Student: The target is GfaB, a bacterial glutathione-dependent formaldehyde-activating enzyme: MIKQVGDTVIKATHFASCHCGAVVLELSLPNGIENPRRCDCSICRRKGAIVGSVPLAGIKILKGENVLKLYEFNTKTAKHYFCSICGIYTHHQRRSNPHEYGYNIGCLEGVNPFDLENVPTNDGVNHPADR

The starting binder is a nanobody: EVQLVESGGGVVQPGGSLRLSCAASGFTFSKLILYWYRQAAGIERELIASIYPSGVTTYVDSVKGRFTISRDNSENTMYLQMNSLRAEDTGLYYCTALLKEFNSRGNSYLSFYWGQGTLVTVSS

Modelled complex:
Amino acid sequence: MIKQVGDTVIKATHFASCHCGAVVLELSLPNGIENPRRCDCSICRRKGAIVGSVPLAGIKILKGENVLKLYEFNTKTAKHYFCSICGIYTHHQRRSNPHEYGYNIGCLEGVNPFDLENVPTNDGVNHPADR
Amino acid sequence: EVQLVESGGGVVQPGGSLRLSCAASGFTFSKLILYWYRQAAGIERELIASIYPSGVTTYVDSVKGRFTISRDNSENTMYLQMNSLRAEDTGLYYCTALLKEFNSRGNSYLSFYWGQGTLVTVSS
């Protein structure tokens, strides 16, 4: 778990937003950033995001619910959300663990994801759920 | 610092119209994301309309087709035109703003601002 990125302390309640600010999320991060990762599956490699994990109750949409768009494909088990104004992926309900959201660490206020070190890449290409 | 001042509230009969105004000062108005919230007695505040710097607007279903949010960047003012008012529209109406800024490294920071509210009463 990561409690500080660069000069930014991760707050137990931390805001995230898309690029244009239209979508604002309130994240519950009492243990900081948990499970920071990349994934090389088809959708994740195109999003290019470093993602963290939270329980479903750990995301509250404060602003922009009406401009969030849902993308689903194939089995429609994973739910990917993005801002319809600027296109930024903000969070998704995980296919492999539907009791969690993944979120775009690059959307955390005050956080530059390129300051993260040793971010693992999960194998999504050969994962049974991605087929 | 952004200051937000609402005006235009009052008493109106069902089916009537009101126009609320929100004057903003202290920052560059065109960068603000602007919102109207309302609060009926005993109920939590409800976001009812949004207007973005791009000109995109959004509304909750209960006001779609009756309320129109707009902005005039030259007057630093946001408006809410409320038509076909109903008793359930009674409440305290708040102007709110969000400012998103980036530092030299591209890290972003959010600031939230609230007005004091203007009362709208829809009654016979």
């Amino acid at each position: 778990m990561i409690k500080q990125v660069g000069d930014t302390v991760i707050k137990a309640t931390h805001f995230a937003s898309c690029h244009c600010g239209a979508v604002v999320l309130e994240l519950s991060l009492p243990n900081g950033i948990e499970n920071p990762r990349r994934c090389d599956c088809s959708i994740c490699r195109r999003k290019g995001a470093i993602v963290g994990s939270v329980p479903l109750a750990g995301i509250k949409i404060l602003k922009g619910e009406n401009v969030l768009k849902l993308y689903e494909f194939n089995t429609k088990t994973a739910k990917h959300y993005f801002c319809s104004i600027c296109g930024i992926y903000t969070h998704h309900q995980r296919r492999s663990n539907p009791h969690e959201y993944g979120y775009n660490i690059g959307c955390l206020e005050g956080v530059n994801p390129f300051d993260l070190e040793n971010v693992p890449t999960n194998d999504g290409v050969n994962h049974p759920a991605d087929r | 610092e952004v200051q937000l001042v609402e005006s235009g509230g009052g008493v109106v009969q069902p089916g009537g119209s009101l126009r609320l105004s929100c004057a903003a000062s202290g920052f560059t108005f065109s960068k603000l994301i602007l919102y109207w919230y309302r609060q009926a007695a005993g109920i939590e505040r409800e976001l009812i309309a949004s207007i973005y710097p791009s000109g995109v607007t959004t509304y909750v279903d209960s006001v779609k087709g009756r309320f129109t949010i707009s902005r005039d960047n030259s007057e630093n003012t946001m408006y809410l035109q409320m038509n076909s008012l109903r008793a359930e529209d009674t409440g305290l109406y708040y102007c709110t703003a969000l400012l998103k800024e980036f530092n030299s490294r591209g890290n972003s920071y959010l600031s939230f601002y609230w007005g004091q509210g203007t009362l709208v009463t829809v009654s016979s």

How does it sit on the target?

Tutor: Every structure and binding outcome here is computed from a modelled interface, not measured. Numbering runs sequentially along each chain, without an antibody scheme.

In the binder's CDR3 loop, Lys100 hydrogen-bonds to target Ser17 and the nearby backbone, while binder residues 107 to 110 lie along target Glu109 and Gly110. Binder Phe112 rests against target Phe15 and Lys63. In CDR2, Tyr52 covers target Ala22, Val67 and Ile85, and in CDR1, Ile33 meets target Gly21.

Student: How does phenylalanine in place of the binder's Ser108 change affinity?

Tutor: It probably lowers it, by the prediction, so the starting design stays. Serine hydrogen-bonds to target Glu109. Phenylalanine keeps the backbone bond to target Gly110 and lies against target Ser17, Cys107, Leu108 and Glu109, but has no hydroxyl to offer. Binder Lys100 also loses its bond to target Ser17. The added packing apparently cannot repay the lost polar contacts.

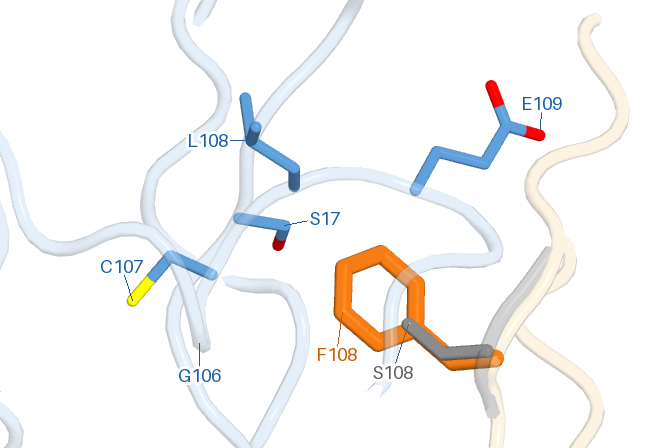
Phenylalanine (orange) in place of binder Ser108 (gray), with target Ser17, Cys107, Leu108 and Glu109 in blue. The close-ups each come from a single predicted structure, whose polar contacts are dashed; the description keeps to bonds found in a majority of the models.

Student: With leucine in place of Asn107, does the binder hold on any differently?

Tutor: Yes, it is predicted to hold on better, and this mutant becomes the best design so far. Asparagine hydrogen-bonds to the backbone of target Gly110. Leucine gives up that bond but touches both Gly110 and target Asn112, suggesting that covering this loop is worth more. Binder Arg105 also switches its salt bridge from target Asp115 to Asp7, which may contribute.

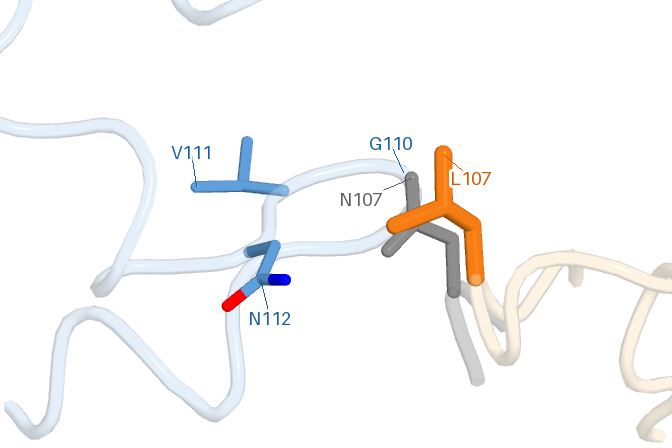
Leucine in place of binder Asn107, beside target Gly110, Val111 and Asn112.

Student: Keeping Leu107, is leucine in place of binder Tyr52 better, worse or the same?

Tutor: Far worse, in the prediction. Leucine still reaches target Ala22 and Ile85, but trades target Val67 for Cys20. A new hydrogen bond from binder Thr58 to target Asn66 does not rescue it. The broad tyrosine ring probably spans this nonpolar patch better.

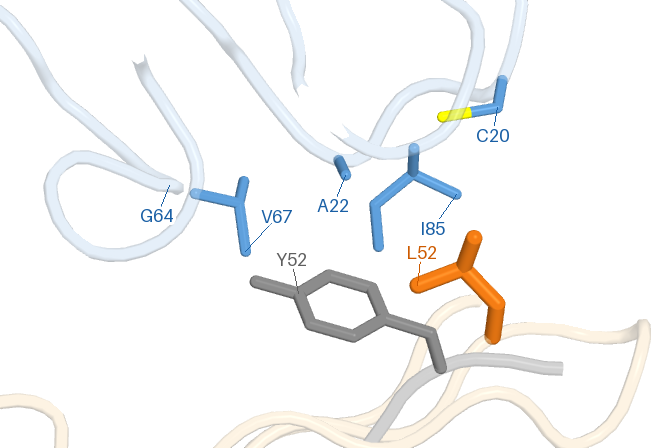
Leucine in place of binder Tyr52, near target Cys20, Ala22, Val67 and Ile85.

Student: What does methionine in place of binder Ile33 do to affinity?

Tutor: It is expected to leave it about unchanged, so isoleucine stays. Both side chains rest on target Gly21, and the longer, flexible methionine finds no new partner.

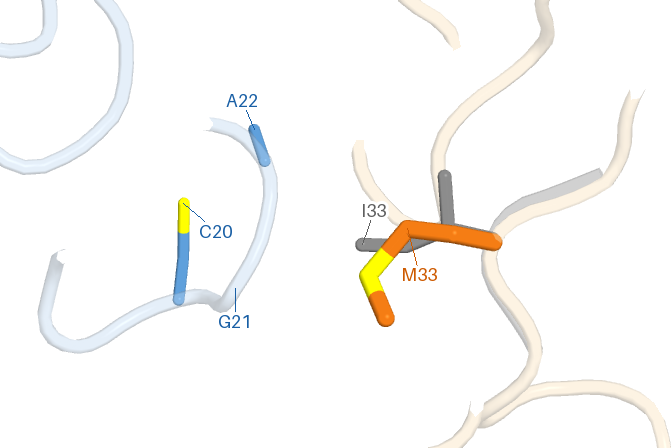
Methionine in place of binder Ile33, beside target Cys20, Gly21 and Ala22.

Student: Does isoleucine in place of Tyr52 alter the binder's hold?

Tutor: Yes, the predicted hold is far weaker. Of tyrosine's target partners, isoleucine keeps only Ile85. Contacts shift elsewhere too: binder Tyr37 moves its hydrogen bond from target Lys63 to the Leu62 backbone, and binder Lys100 loses its salt bridge to target Glu109. Without the ring, the binder seems to settle differently.

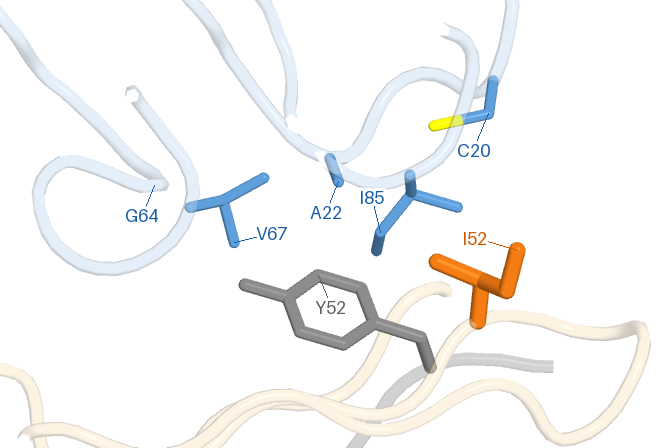
Isoleucine in place of binder Tyr52, near target Ala22, Val67 and Ile85.

Student: How does proline in place of binder Tyr52 compare with the best design so far?

Tutor: It is computed to be much worse. This mutant cannot be placed reliably on the target, so its contacts are unknown. Proline lacks tyrosine's reach and restricts the backbone, and either could matter.

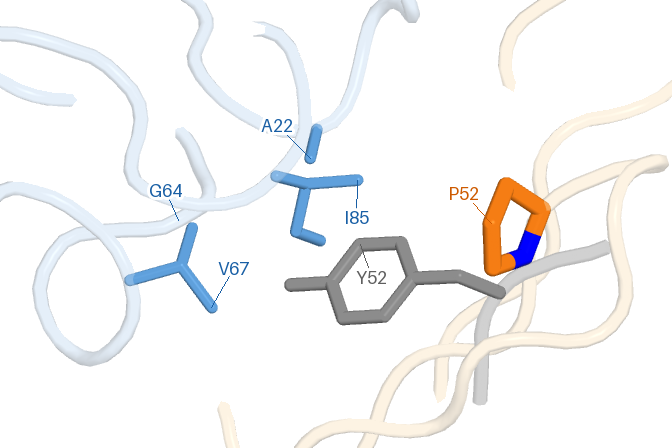
Proline in place of binder Tyr52, with target Ala22, Gly64, Val67 and Ile85.

Student: How does valine in place of binder Tyr52 affect affinity?

Tutor: Predicted affinity falls sharply, again without a trustworthy binding arrangement. Valine is presumably too short to bridge the patch. Being nonpolar appears insufficient here, and tyrosine stays.

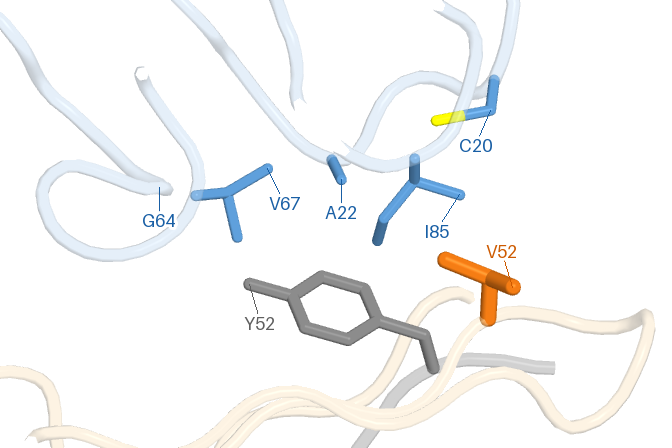
Valine in place of binder Tyr52, with target Cys20, Ala22, Val67 and Ile85.

Student: With valine in place of Phe112, does the binder grip any differently?

Tutor: Yes, it loses much of its modelled grip. The CDR3 phenylalanine lies against target Phe15 and Lys63, whose aromatic ring and long carbon chain offer suitable surfaces. Valine makes no lasting contact, probably for lack of reach. Binder Leu98 now meets target Lys63, but that does not compensate.

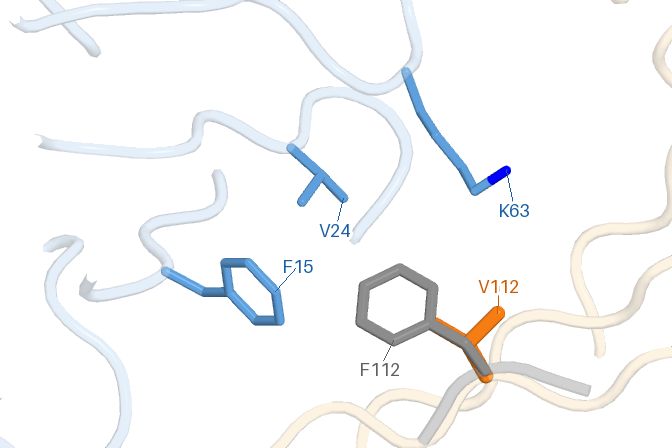
Valine in place of binder Phe112, near target Phe15, Val24 and Lys63.

Student: Is threonine in place of binder Ser108 better, worse or the same?

Tutor: Far worse, the prediction says. The backbone bond to target Gly110 survives, but the bond to target Glu109 goes, although threonine has a hydroxyl. Binder Lys100 loses its salt bridge, and both it and binder Phe102 stop packing against target His19. The extra methyl may keep the hydroxyl from lining up and disturb the loop.

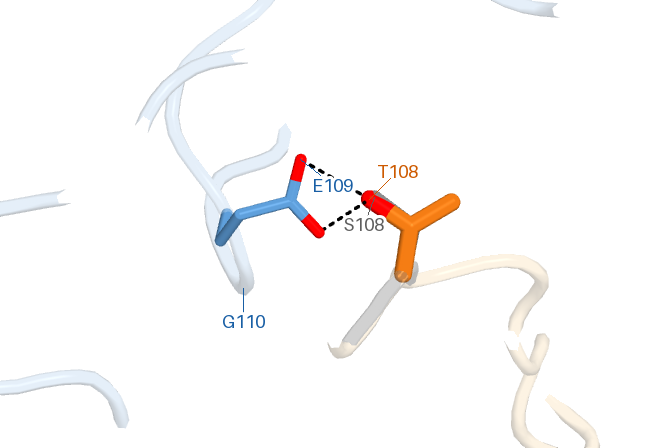
Threonine in place of binder Ser108, beside target Glu109 and Gly110.

Student: How does isoleucine in place of binder Val56 change affinity?

Tutor: Hardly at all, as modelled, so valine stays. Either residue at this CDR2 position touches target Ile85, and the extra carbon reaches nothing new.

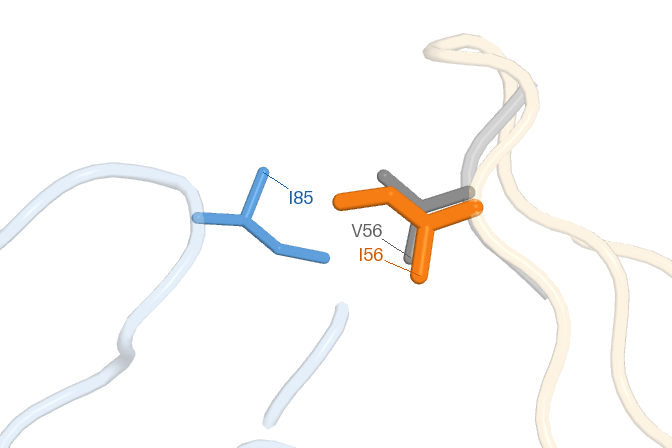
Isoleucine in place of binder Val56, beside target Ile85.

Student: Does arginine in place of Tyr59 change how the binder holds on?

Tutor: Not really; predicted binding is as before, and the substitution is not kept. This CDR2 position loses its backbone hydrogen bond to target Asn66, and arginine finds no stable partner. That bond seems to contribute little.

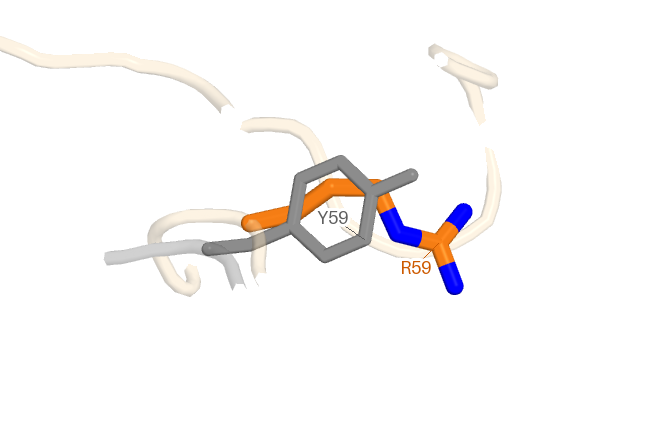
Arginine in place of binder Tyr59, with no target residue close enough to draw.

Student: Is tyrosine in place of binder Leu98 better or worse than the best design so far, or level with it?

Tutor: Its predicted binding is far worse. Leucine, in CDR3, only grazes target Gly21 and Val24, yet the mutant has no dependable placement. Perhaps there is no room for a rigid ring: light contact need not mean free space.

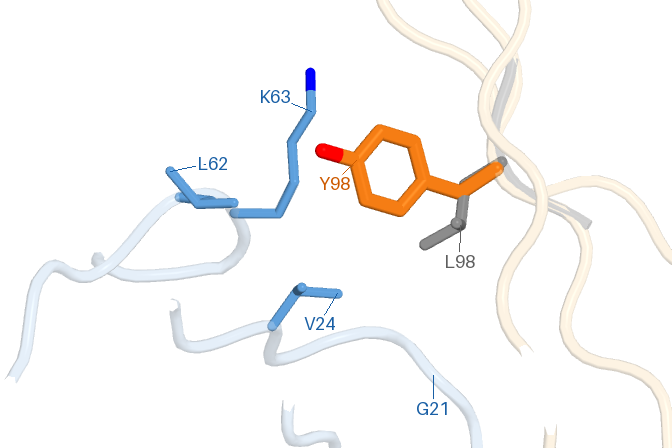
Tyrosine in place of binder Leu98, near target Gly21, Val24, Leu62 and Lys63.

Student: What happens to affinity with glutamine in place of binder Ser108?

Tutor: It is predicted to drop steeply. How this mutant sits is uncertain, so contacts cannot explain the loss. Glutamine can hydrogen-bond, but may be too long to reproduce serine's link to target Glu109.

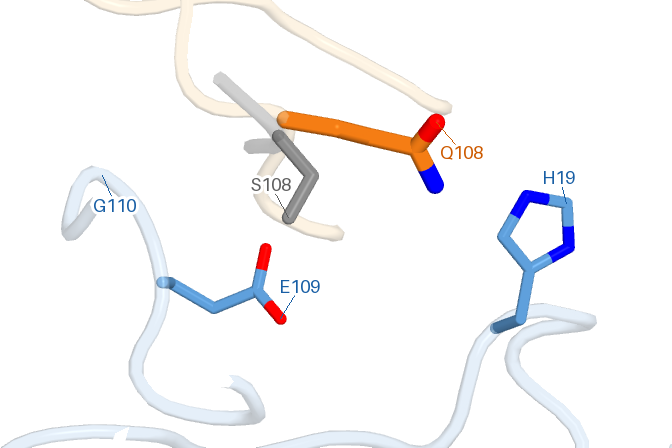
Glutamine in place of binder Ser108, laid onto the earlier design's pose, with target His19, Glu109 and Gly110.

Student: If we put tyrosine in place of Leu110, does the binder hold on differently?

Tutor: Yes, it is expected to hold far less well, and no convincing complex emerges. This CDR3 leucine nestles among target Ser17, Val24 and Glu109. A longer ring with a polar tip plausibly crowds that space.

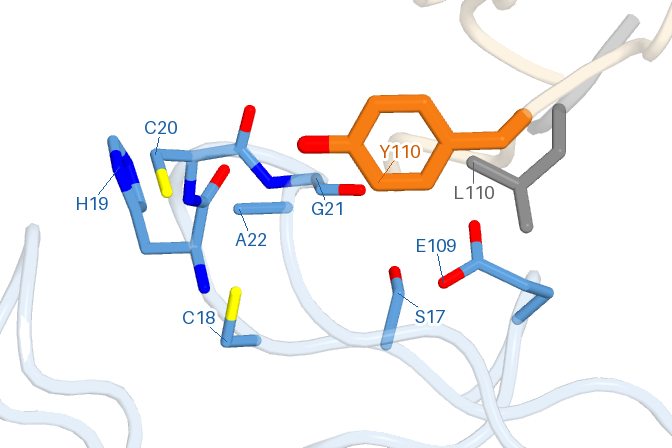
Tyrosine in place of binder Leu110, laid onto the earlier design's pose, with target Ser17 through Ala22 and Glu109.

Student: Is asparagine in place of binder Ser108 better, worse or the same?

Tutor: Much worse by prediction, with no reliable structure to inspect. Asparagine is polar too, so serine's exact geometry toward target Glu109 may be what counts. Size alone cannot explain this position, since bulky phenylalanine does less harm.

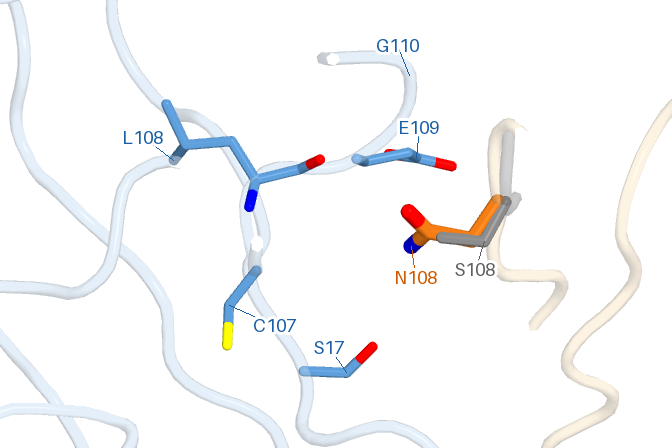
Asparagine in place of binder Ser108, near target Ser17, Glu109 and Gly110.

Student: How does phenylalanine in place of binder Ile33 change affinity?

Tutor: It raises the predicted affinity, and the substitution is kept. Isoleucine meets only target Gly21, whereas the ring also covers target Cys20 and Ala22. Glycine leaves the backbone exposed, which probably suits a flat ring better than isoleucine or methionine. The gain comes even though binder Val56 loses contact with target Ile85.

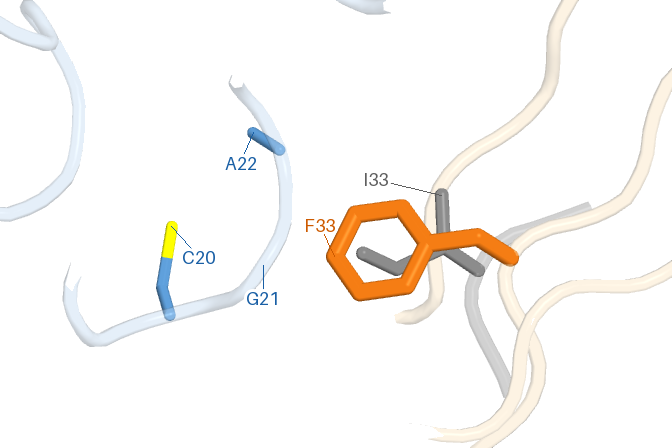
Phenylalanine in place of binder Ile33, beside target Cys20, Gly21 and Ala22.

Student: Which design comes out best overall?

Tutor: The one with leucine in place of Asn107 and phenylalanine in place of Ile33. It is predicted to bind better than the start, with a confidently modelled interface. Its sequence is: EVQLVESGGGVVQPGGSLRLSCAASGFTFSKLFLYWYRQAAGIERELIASIYPSGVTTYVDSVKGRFTISRDNSENTMYLQMNSLRAEDTGLYYCTALLKEFNSRGLSYLSFYWGQGTLVTVSS

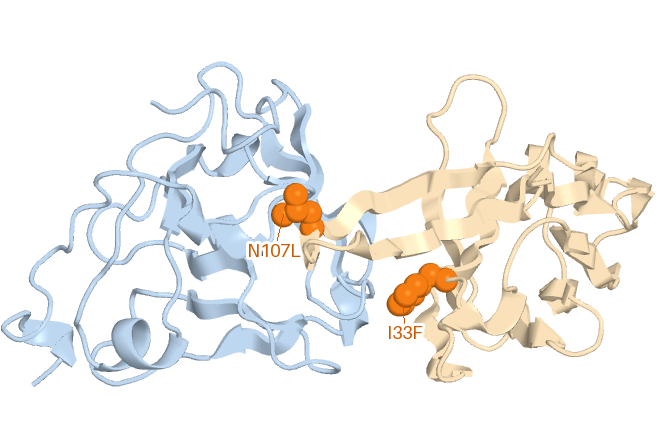
The final complex, with the target pale blue, the binder pale orange and the side chains that differ from the start as orange spheres.

Student: What does this target want from a binder?

Tutor: The predictions favor aromatic rings at binder positions 33, 52 and 112: phenylalanine over the target's Gly21 loop, tyrosine across its Ala22, Val67 and Ile85, and phenylalanine against its Phe15 and Lys63. Around target Glu109 and Gly110, they favor leucines at binder positions 107 and 110, with serine at 108 supplying a well-placed hydrogen bond. Binder Lys100 keeps its hydrogen bonds in the final model, though no substitution tests its importance.

Binder positions 56 and 59 tolerate the substitutions tried, without benefit. The predictions argue against smaller aliphatic residues at 52 or 112, tyrosine at 98 or 110, and replacing Ser108, even with something as similar as threonine.